The target is 8-oxo-dGTP diphosphatase from Rhodobacterales: MNFRGAKIILFLGDDLLILRRDHTEGIPWPGYLDFPGGAREPGETGMECALRETIEEVGLDLGPEALSWELFYDGLWYFAAHLPASRVDDVVWGGEGEGWMMMSPEEFIAREDAIPHFRSVLRDYMDARDAR

The starting binder is a nanobody, numbered sequentially along its chain: QVKLEESGGGSVQTGGSLRLTCAASGRTISSYYMGWFRQAPGKEREFVSGIDMKGGSTGYADSVKGRFTISRDNAKNTVDLQMNSLKPEDTAIYYCAAQRGFSKKMLVGDVNYWGQGTQVTVSS

Predicted starting complex, target first:
Amino acid sequence: MNFRGAKIILFLGDDLLILRRDHTEGIPWPGYLDFPGGAREPGETGMECALRETIEEVGLDLGPEALSWELFYDGLWYFAAHLPASRVDDVVWGGEGEGWMMMSPEEFIAREDAIPHFRSVLRDYMDARDAR
Amino acid sequence: QVKLEESGGGSVQTGGSLRLTCAASGRTISSYYMGWFRQAPGKEREFVSGIDMKGGSTGYADSVKGRFTISRDNAKNTVDLQMNSLKPEDTAIYYCAAQRGFSKKMLVGDVNYWGQGTQVTVSS
């Protein structure tokens, strides 16, 4: 399947690990709140892309068994993972963008400075999870 | 869950110095990005300085570079702001801030915990 990139809804405990995009003029969504992830490399699957980007951006080596959900929409793969809250101590910032933070899923969905379609994807994930 | 309390504020003449201290309780700040913000009357709260979890990386607003120094003592659970060569433009309420994460420049919307503030007044 041809795809542009992959994103991961990454819980450390009850809160999400969220990135702040660069404010550089001319990039998509400058300064917006974002999920870990990024553009595909040649030969990658969506899962491989999400895992690589998570290591690169925040230093967490999850492995494919940690990914518990997937969605393909509009050229992007989305995954979810749930790790213990203590994994915040393992984060190593990769230097791309403006930084990272822990944020509840409810706050992310409500933030006007979060990428709008990621707010929608997260809402759908949370609704599906609650319905089970 | 983290309570931040600022001290060391007060009145000083132009050219003077003050040292602000932020004492944290409830949890250790060793895993938090710590910073100082300030708010003058009628203005938005603005970033002053930040310091990473281990104290190796510091950041400063352009208006305070070379005059202010941030430091932290994780064993005492404190963050200090040494303010030298004070100017009337530095008059503001100064707030301690803690973020669960890291930012090259800490933003108001990304702060998890705020102190109640300490007044700094610099007279001509």

All structures and effects on binding here are a prediction model's estimates, and none has been measured.

What happens with proline in place of Lys104 in the starting nanobody, the first reference? This CDR3 lysine hydrogen-bonds to the backbone of target Gly95, Gly97 and Glu98, and rests against Glu98.

Prediction: The design ranks about level with the reference, which stays. Proline gives up the hydrogen bonds but lies against target Trp93 and Glu98, so its ring may make up for the lost polar contacts.

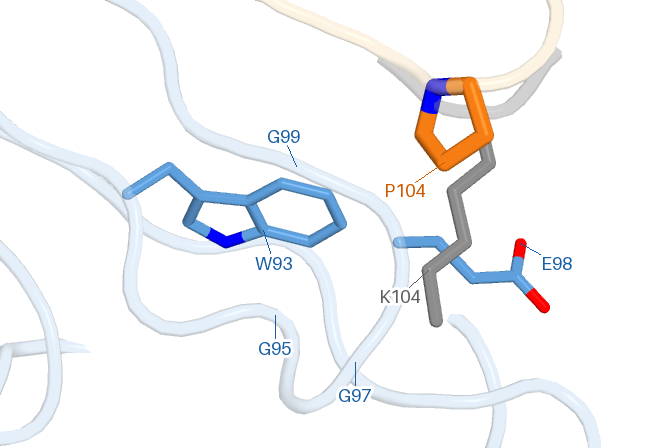
Proline (orange) in place of Lys104 (gray), with target residues including Trp93 and Glu98 in blue. Dashes in these pictures mark polar contacts in a single prediction; some don't hold up in repeat predictions, and the text doesn't count them.

How does serine in place of Arg100 fare? This CDR3 arginine forms a salt bridge with target Asp15, lies against target Met102 and shares a backbone hydrogen bond with it.

Prediction: It ranks lower and is dropped. The model cannot place this binder reliably. Serine is short and neutral, so it probably replaces neither the charge pairing nor the packing.

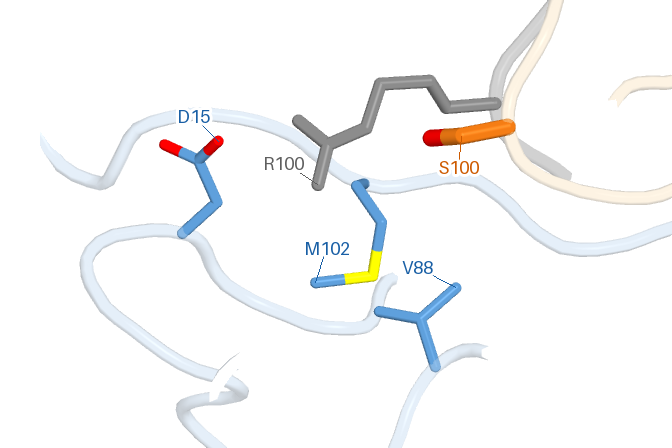
Serine in place of Arg100, with target Asp15, Val88 and Met102.

What follows from glutamate in place of Leu107, a CDR3 residue that leans on target Arg20?

Prediction: Expected binding is essentially unchanged, and leucine stays. Glutamate keeps the contact and adds a salt bridge with Arg20. The cost of drawing charged groups out of water may cancel the benefit.

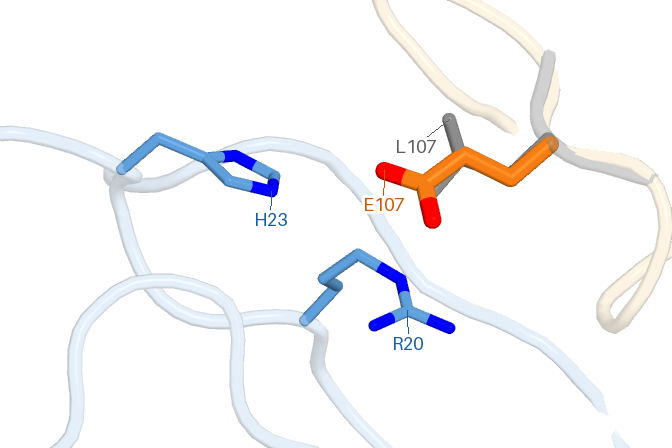
Glutamate in place of Leu107, with target Arg20 and His23.

What is the effect of arginine in place of Ser103, a CDR3 residue that only grazes target Glu98 and Gly99?

Prediction: The substitution is expected to hurt and is not kept. No dependable binding arrangement emerges. Although Glu98 offers an opposite charge, target Arg20 is also nearby and may repel a second arginine.

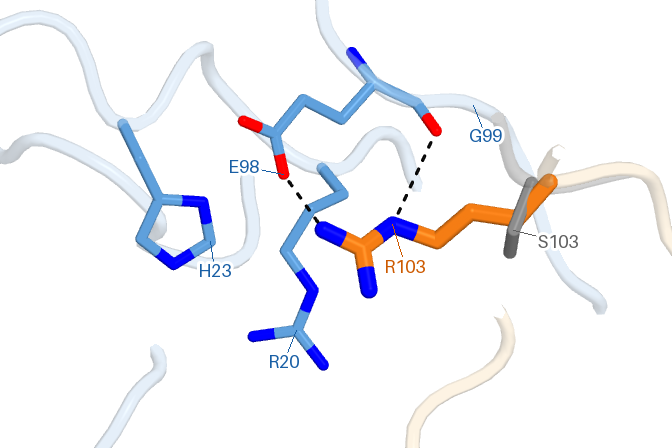
Arginine in place of Ser103, with target Arg20, His23, Glu98 and Gly99.

How does the binder respond to proline in place of Arg100, the partner of target Asp15 and Met102?

Prediction: It scores below the reference, so arginine stays. Its position on the target is uncertain. Proline has neither a charge nor a backbone NH, and could disturb both the salt bridge and the backbone pairing.

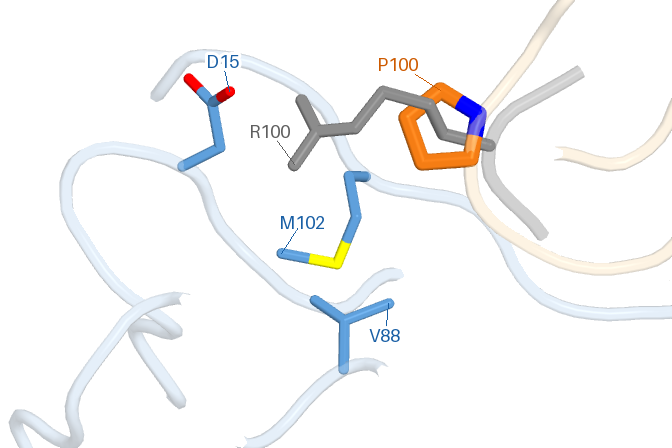
Proline in place of Arg100, with target Asp15, Val88 and Met102.

What about tyrosine in place of Ser103, where the serine makes only faint contact with target Glu98 and Gly99?

Prediction: This is a poorer predicted binder and is set aside. The model finds no convincing fit, perhaps because a broad, rigid ring is hard to accommodate beside the target's strand.

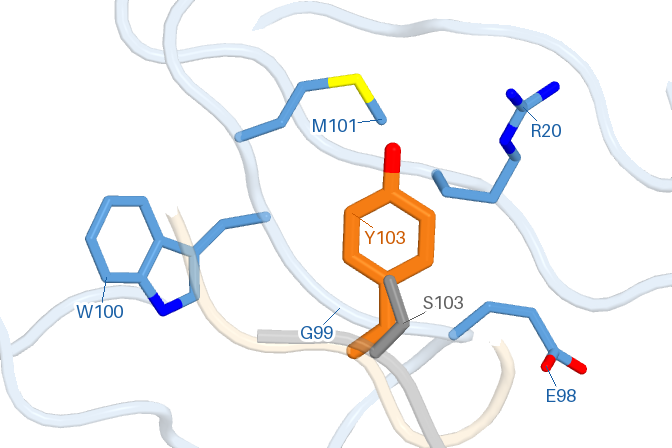
Tyrosine in place of Ser103, with target Arg20 and Glu98 through Met101.

What comes of methionine in place of Ser103, at the same light contact with target Glu98 and Gly99?

Prediction: The design ranks higher and becomes the reference. Methionine settles against target Arg20, Glu98, Gly99, Trp100 and Met101, although binder Gln99 loses its hydrogen bond to the Trp100 backbone. A slender, flexible, uncharged chain seems to fill space that serine leaves open and that suits neither arginine nor tyrosine.

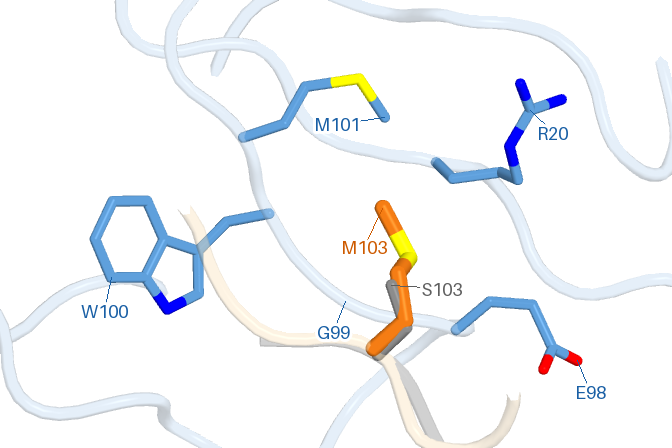
Methionine in place of Ser103, with target Arg20 and Glu98 through Met101.

How does phenylalanine in place of Arg100 compare, given the arginine's salt bridge to target Asp15 and contact with Met102?

Prediction: It is predicted to weaken binding and is discarded. The modelled complex is unreliable. A ring might cover Met102, but it offers Asp15 no opposite charge, which suggests that bulk alone is insufficient.

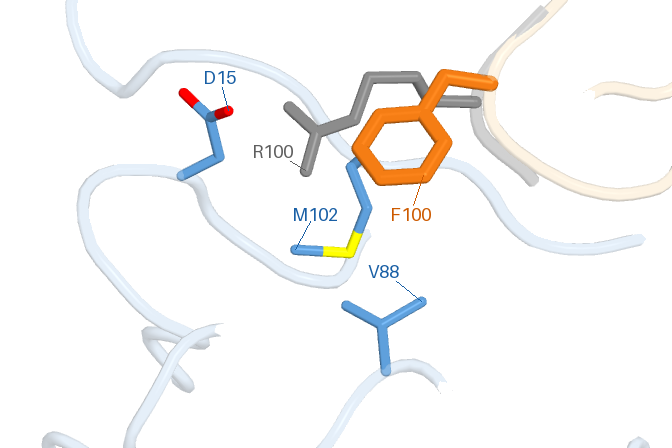
Phenylalanine in place of Arg100, with target Asp15, Val88 and Met102.

What happens with phenylalanine in place of Leu107, the binder residue resting on target Arg20?

Prediction: The design scores below the reference, which is retained. The binder has no well-defined placement. Since leucine and glutamate are both tolerated, the ring's size or shape is a likelier problem than polarity.

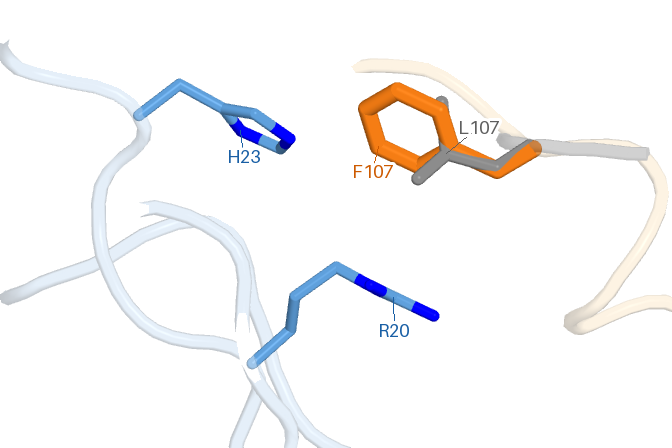
Phenylalanine in place of Leu107, with target Arg20 and His23.

What does arginine in place of Ser31 do? This CDR1 serine has no consistent contact with the target.

Prediction: It is expected to help, and the design is the new reference. Arg31 forms a salt bridge with Asp89 in a target helix, and binder Arg100 now also packs against Asp15. The long, positive side chain probably supplies an extra anchor outside CDR3.

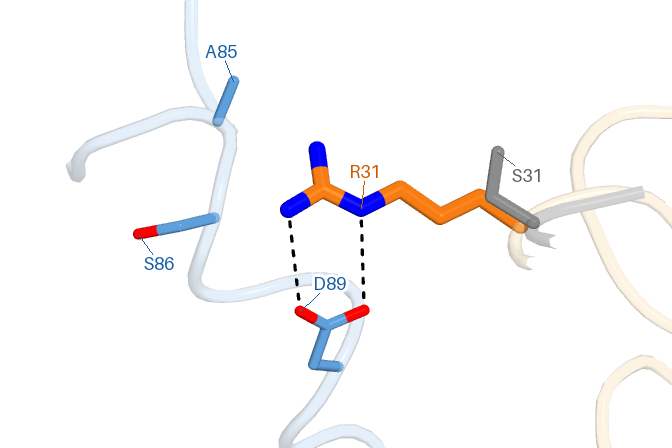
Arginine in place of Ser31, with target Ala85, Ser86 and Asp89.

What is the combined effect of serine in place of Arg100, glutamate in place of Lys104 and leucine in place of Asp110? Arg100 holds target Asp15 and Met102, while Lys104 binds Gly97 and Glu98. Asp110, also in CDR3, forms salt bridges with target Arg20 and Arg111, touches Met101 and sits near the like-charged Asp113.

Prediction: The design ranks far lower, and none of it is kept. The model cannot settle on a complex. Removing salt bridges and putting a negative charge near Glu98 could both contribute, but their shares cannot be separated.

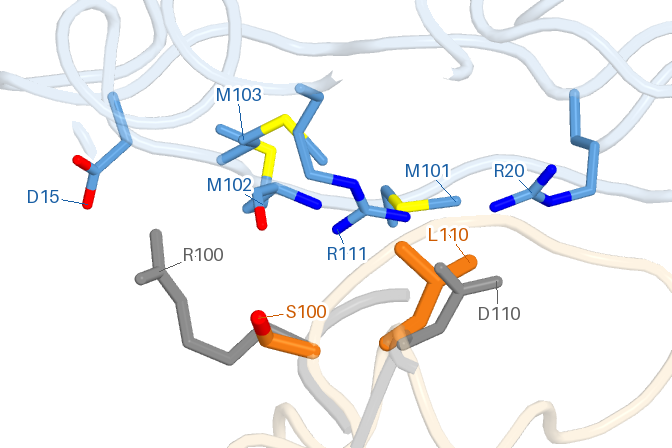
Leucine in place of Asp110 and serine in place of Arg100, laid onto the reference's pose, with target residues including Asp15, Arg20 and Arg111.

How do tyrosine in place of Arg100, glycine in place of Met103 and proline in place of Lys104 fare together? The original residues engage, respectively, target Asp15 and Met102; Arg20 and Glu98 through Met101; and Gly97 and Glu98.

Prediction: The result is a poorer predicted binder, and the reference stands. Its docking is uncertain. Proline alone was neutral earlier, so the loss of the arginine's charge and the methionine's packing are the likelier causes.

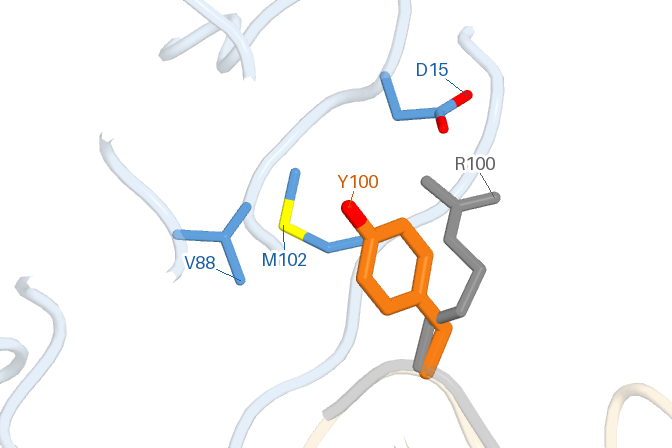
Tyrosine in place of Arg100, with target Asp15, Val88 and Met102.

What follows from phenylalanine in place of Gly101, tyrosine in place of Gly109 and tryptophan in place of Asp110, all in CDR3? Gly101 brushes target Trp100 and Met101, the Gly109 backbone hydrogen-bonds to target Arg111, and Asp110 pairs with Arg20 and Arg111.

Prediction: This design scores far below the reference and is dropped. No trustworthy fit is found. The rings may crowd the interface just as the aspartate's salt bridges disappear, though no single substitution can be blamed.

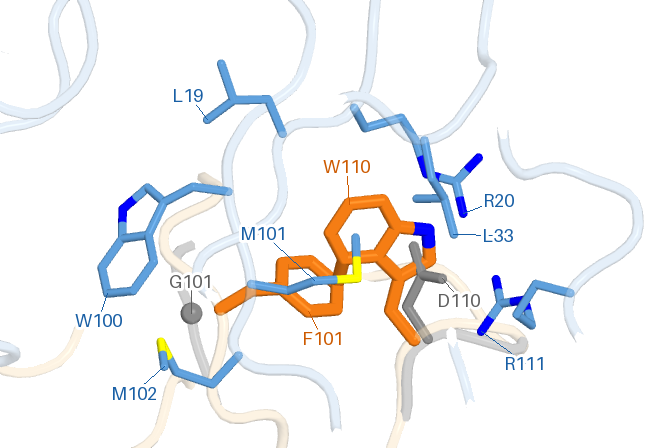
Tryptophan in place of Asp110 and phenylalanine in place of Gly101, laid onto the reference's pose, with target residues including Arg20, Trp100, Met101 and Arg111.

What about tyrosine in place of Arg31, serine in place of Arg100 and tryptophan in place of Asp110? The existing residues form salt bridges with target Asp89, with Asp15, and with Arg20 and Arg111, respectively.

Prediction: Binding is predicted to weaken greatly, so the reference remains. The binder's orientation is unresolved. Every replacement is neutral, and the combined loss of charge pairing is a plausible explanation.

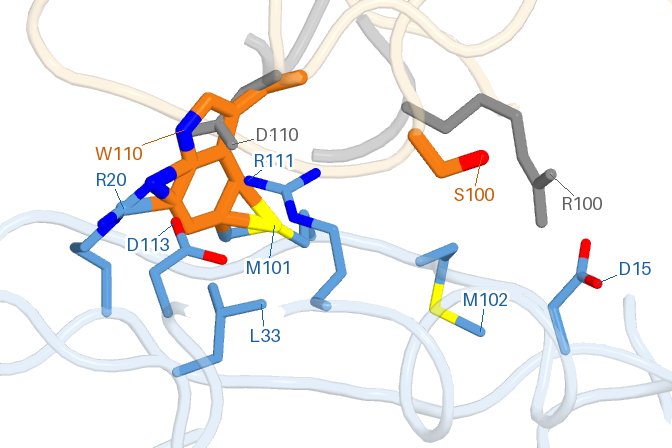
Tryptophan in place of Asp110 and serine in place of Arg100, with target residues including Asp15, Arg20 and Arg111.

How does a design with serine in place of Arg31, leucine in place of Arg100 and arginine in place of Gly109 compare? The outgoing arginines pair with target Asp89 and Asp15, and the glycine's backbone bonds to Arg111.

Prediction: It ranks lower and is not carried forward. Ser31 hydrogen-bonds to Asp89, while Leu100 lies against target Val88 and Met102 and keeps the backbone bond to Met102. Arg109 retains its backbone bond and gains a salt bridge with target Asp113, but sits near the positive Arg20 and Arg111. That repulsion and the lost salt bridges may outweigh the gains.

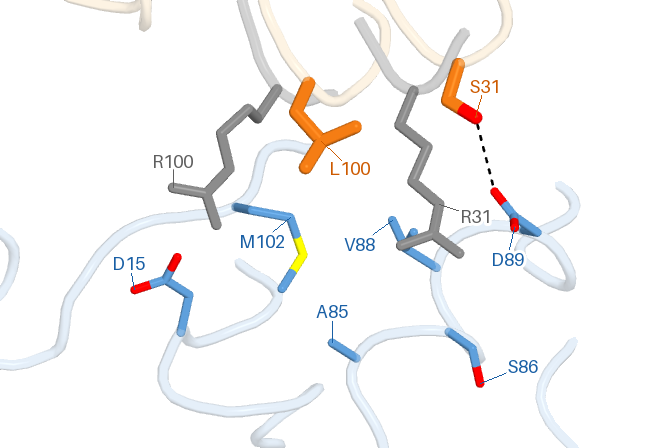
Leucine in place of Arg100 and serine in place of Arg31, with target residues including Asp15, Val88, Asp89 and Met102.

What comes of arginine in place of Gly55, proline in place of Lys104 and leucine in place of Gly109? Gly55, in CDR2, has no regular target contact. Lys104 bonds to the backbone of target Gly97 and Glu98, and Gly109 to target Arg111.

Prediction: This is a better predicted binder, and all three substitutions enter the reference. Arg55 hydrogen-bonds to the backbone of target Val88 and Val91. Pro104 only skims Glu98, as Leu109 does Arg20, Arg111 and Asp113. Binder Arg31 and Lys54 gain packing against Val88 and Asp89, respectively, while binder Met53, Arg100 and Met103 lose it against Trp100, Asp15 and Met101. A closer hold around the helix may explain the gain, but no substitution is isolated.

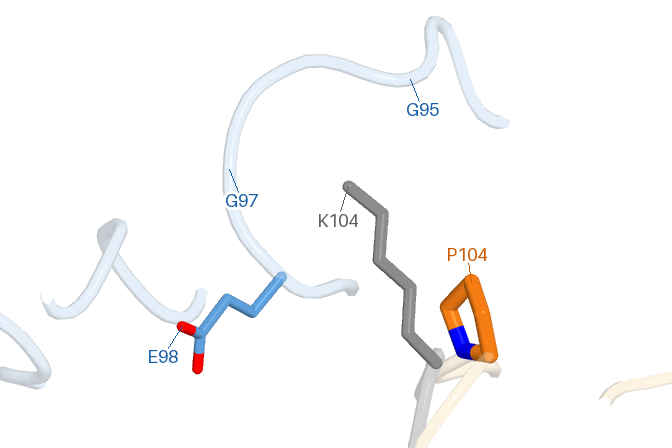
Proline in place of Lys104, with target Gly95, Gly97 and Glu98.

How does serine in place of Arg100 fare in this reference, where the arginine still engages target Asp15 and Met102?

Prediction: It scores far below the reference, and arginine stays. Serine keeps the backbone bond to Met102 but loses the salt bridge and packing. Binder Met103 shifts from target Glu98 toward Trp100 and Met101, Lys54 leaves Asp89, and Arg55 loses its bond to Val88. Backbone pairing apparently cannot substitute for the arginine's side chain.

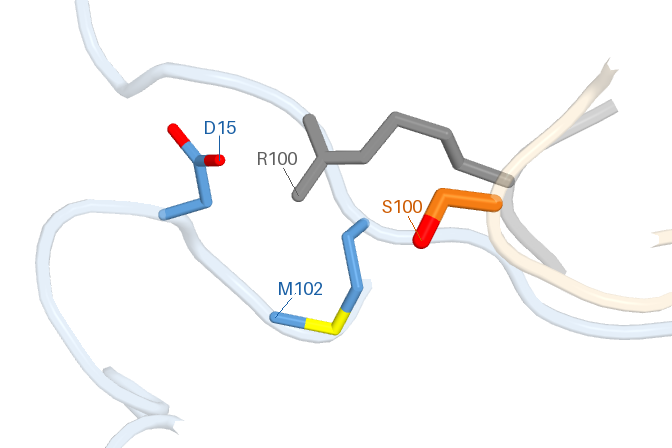
Serine in place of Arg100, with target Asp15 and Met102.

What is the effect of alanine in place of Tyr33, a CDR1 residue with no persistent target contact?

Prediction: The design ranks far higher and becomes the reference. Alanine makes no steady contact either. Binder Gln99 regains its hydrogen bond to the backbone of target Trp100, while Phe102 stops packing against Trp100 and Arg55 loses its bond to Val88. These contacts do not explain so large a gain; removing the ring may let the binder's loops settle differently.

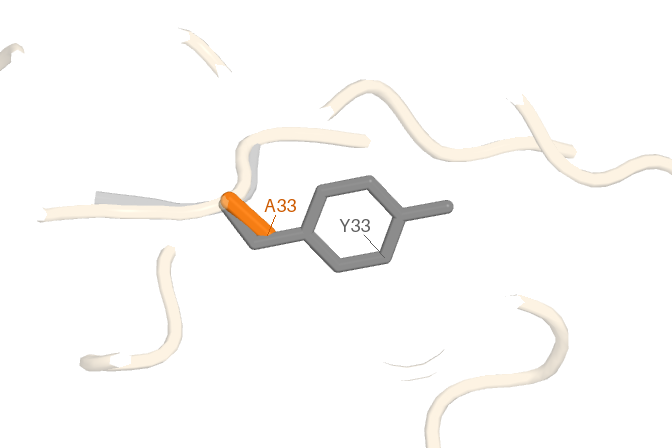
Alanine in place of Tyr33, with no target residue close enough to be drawn.

This last design is the best overall, ranking far above the start with a confidently predicted interface. It carries Arg31, Ala33, Arg55, Met103, Pro104 and Leu109: QVKLEESGGGSVQTGGSLRLTCAASGRTISRYAMGWFRQAPGKEREFVSGIDMKRGSTGYADSVKGRFTISRDNAKNTVDLQMNSLKPEDTAIYYCAAQRGFMPKMLVLDVNYWGQGTQVTVSS

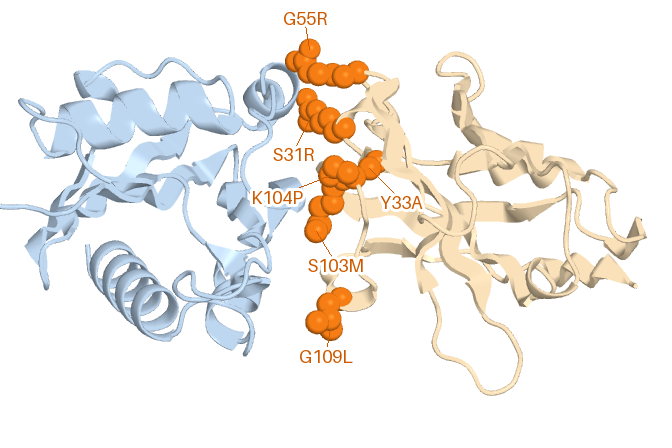
The final complex, with the target pale blue, the binder pale orange and side chains that differ from the start as orange spheres.

The predictions favor a binder whose CDR3 follows the target's strand, with Gln99, Arg100 and Phe102 hydrogen-bonding to the backbone of target Trp100 and Met102. Position 100 is best served by arginine, which pairs with Asp15 and covers Met102. Position 103 prefers flexible, uncharged methionine against target Arg20, Glu98 and Gly99, while Phe102 and Pro104 provide nonpolar cover for target Trp93. Asp110 supplies a negative charge for target Arg20 and Arg111, though it is changed only alongside other residues.

Outside CDR3, the models favor Arg31 opposite target Asp89, with Lys54 beside that aspartate and Arg55 bonding to the backbone of Asp89 and Val91. Position 33 does much better with small alanine than with tyrosine. Position 104 tolerates lysine or proline, and 107 leucine or glutamate. The predictions argue against replacing Arg100, placing arginine or tyrosine at 103 or phenylalanine at 107, and removing several charge pairs at once.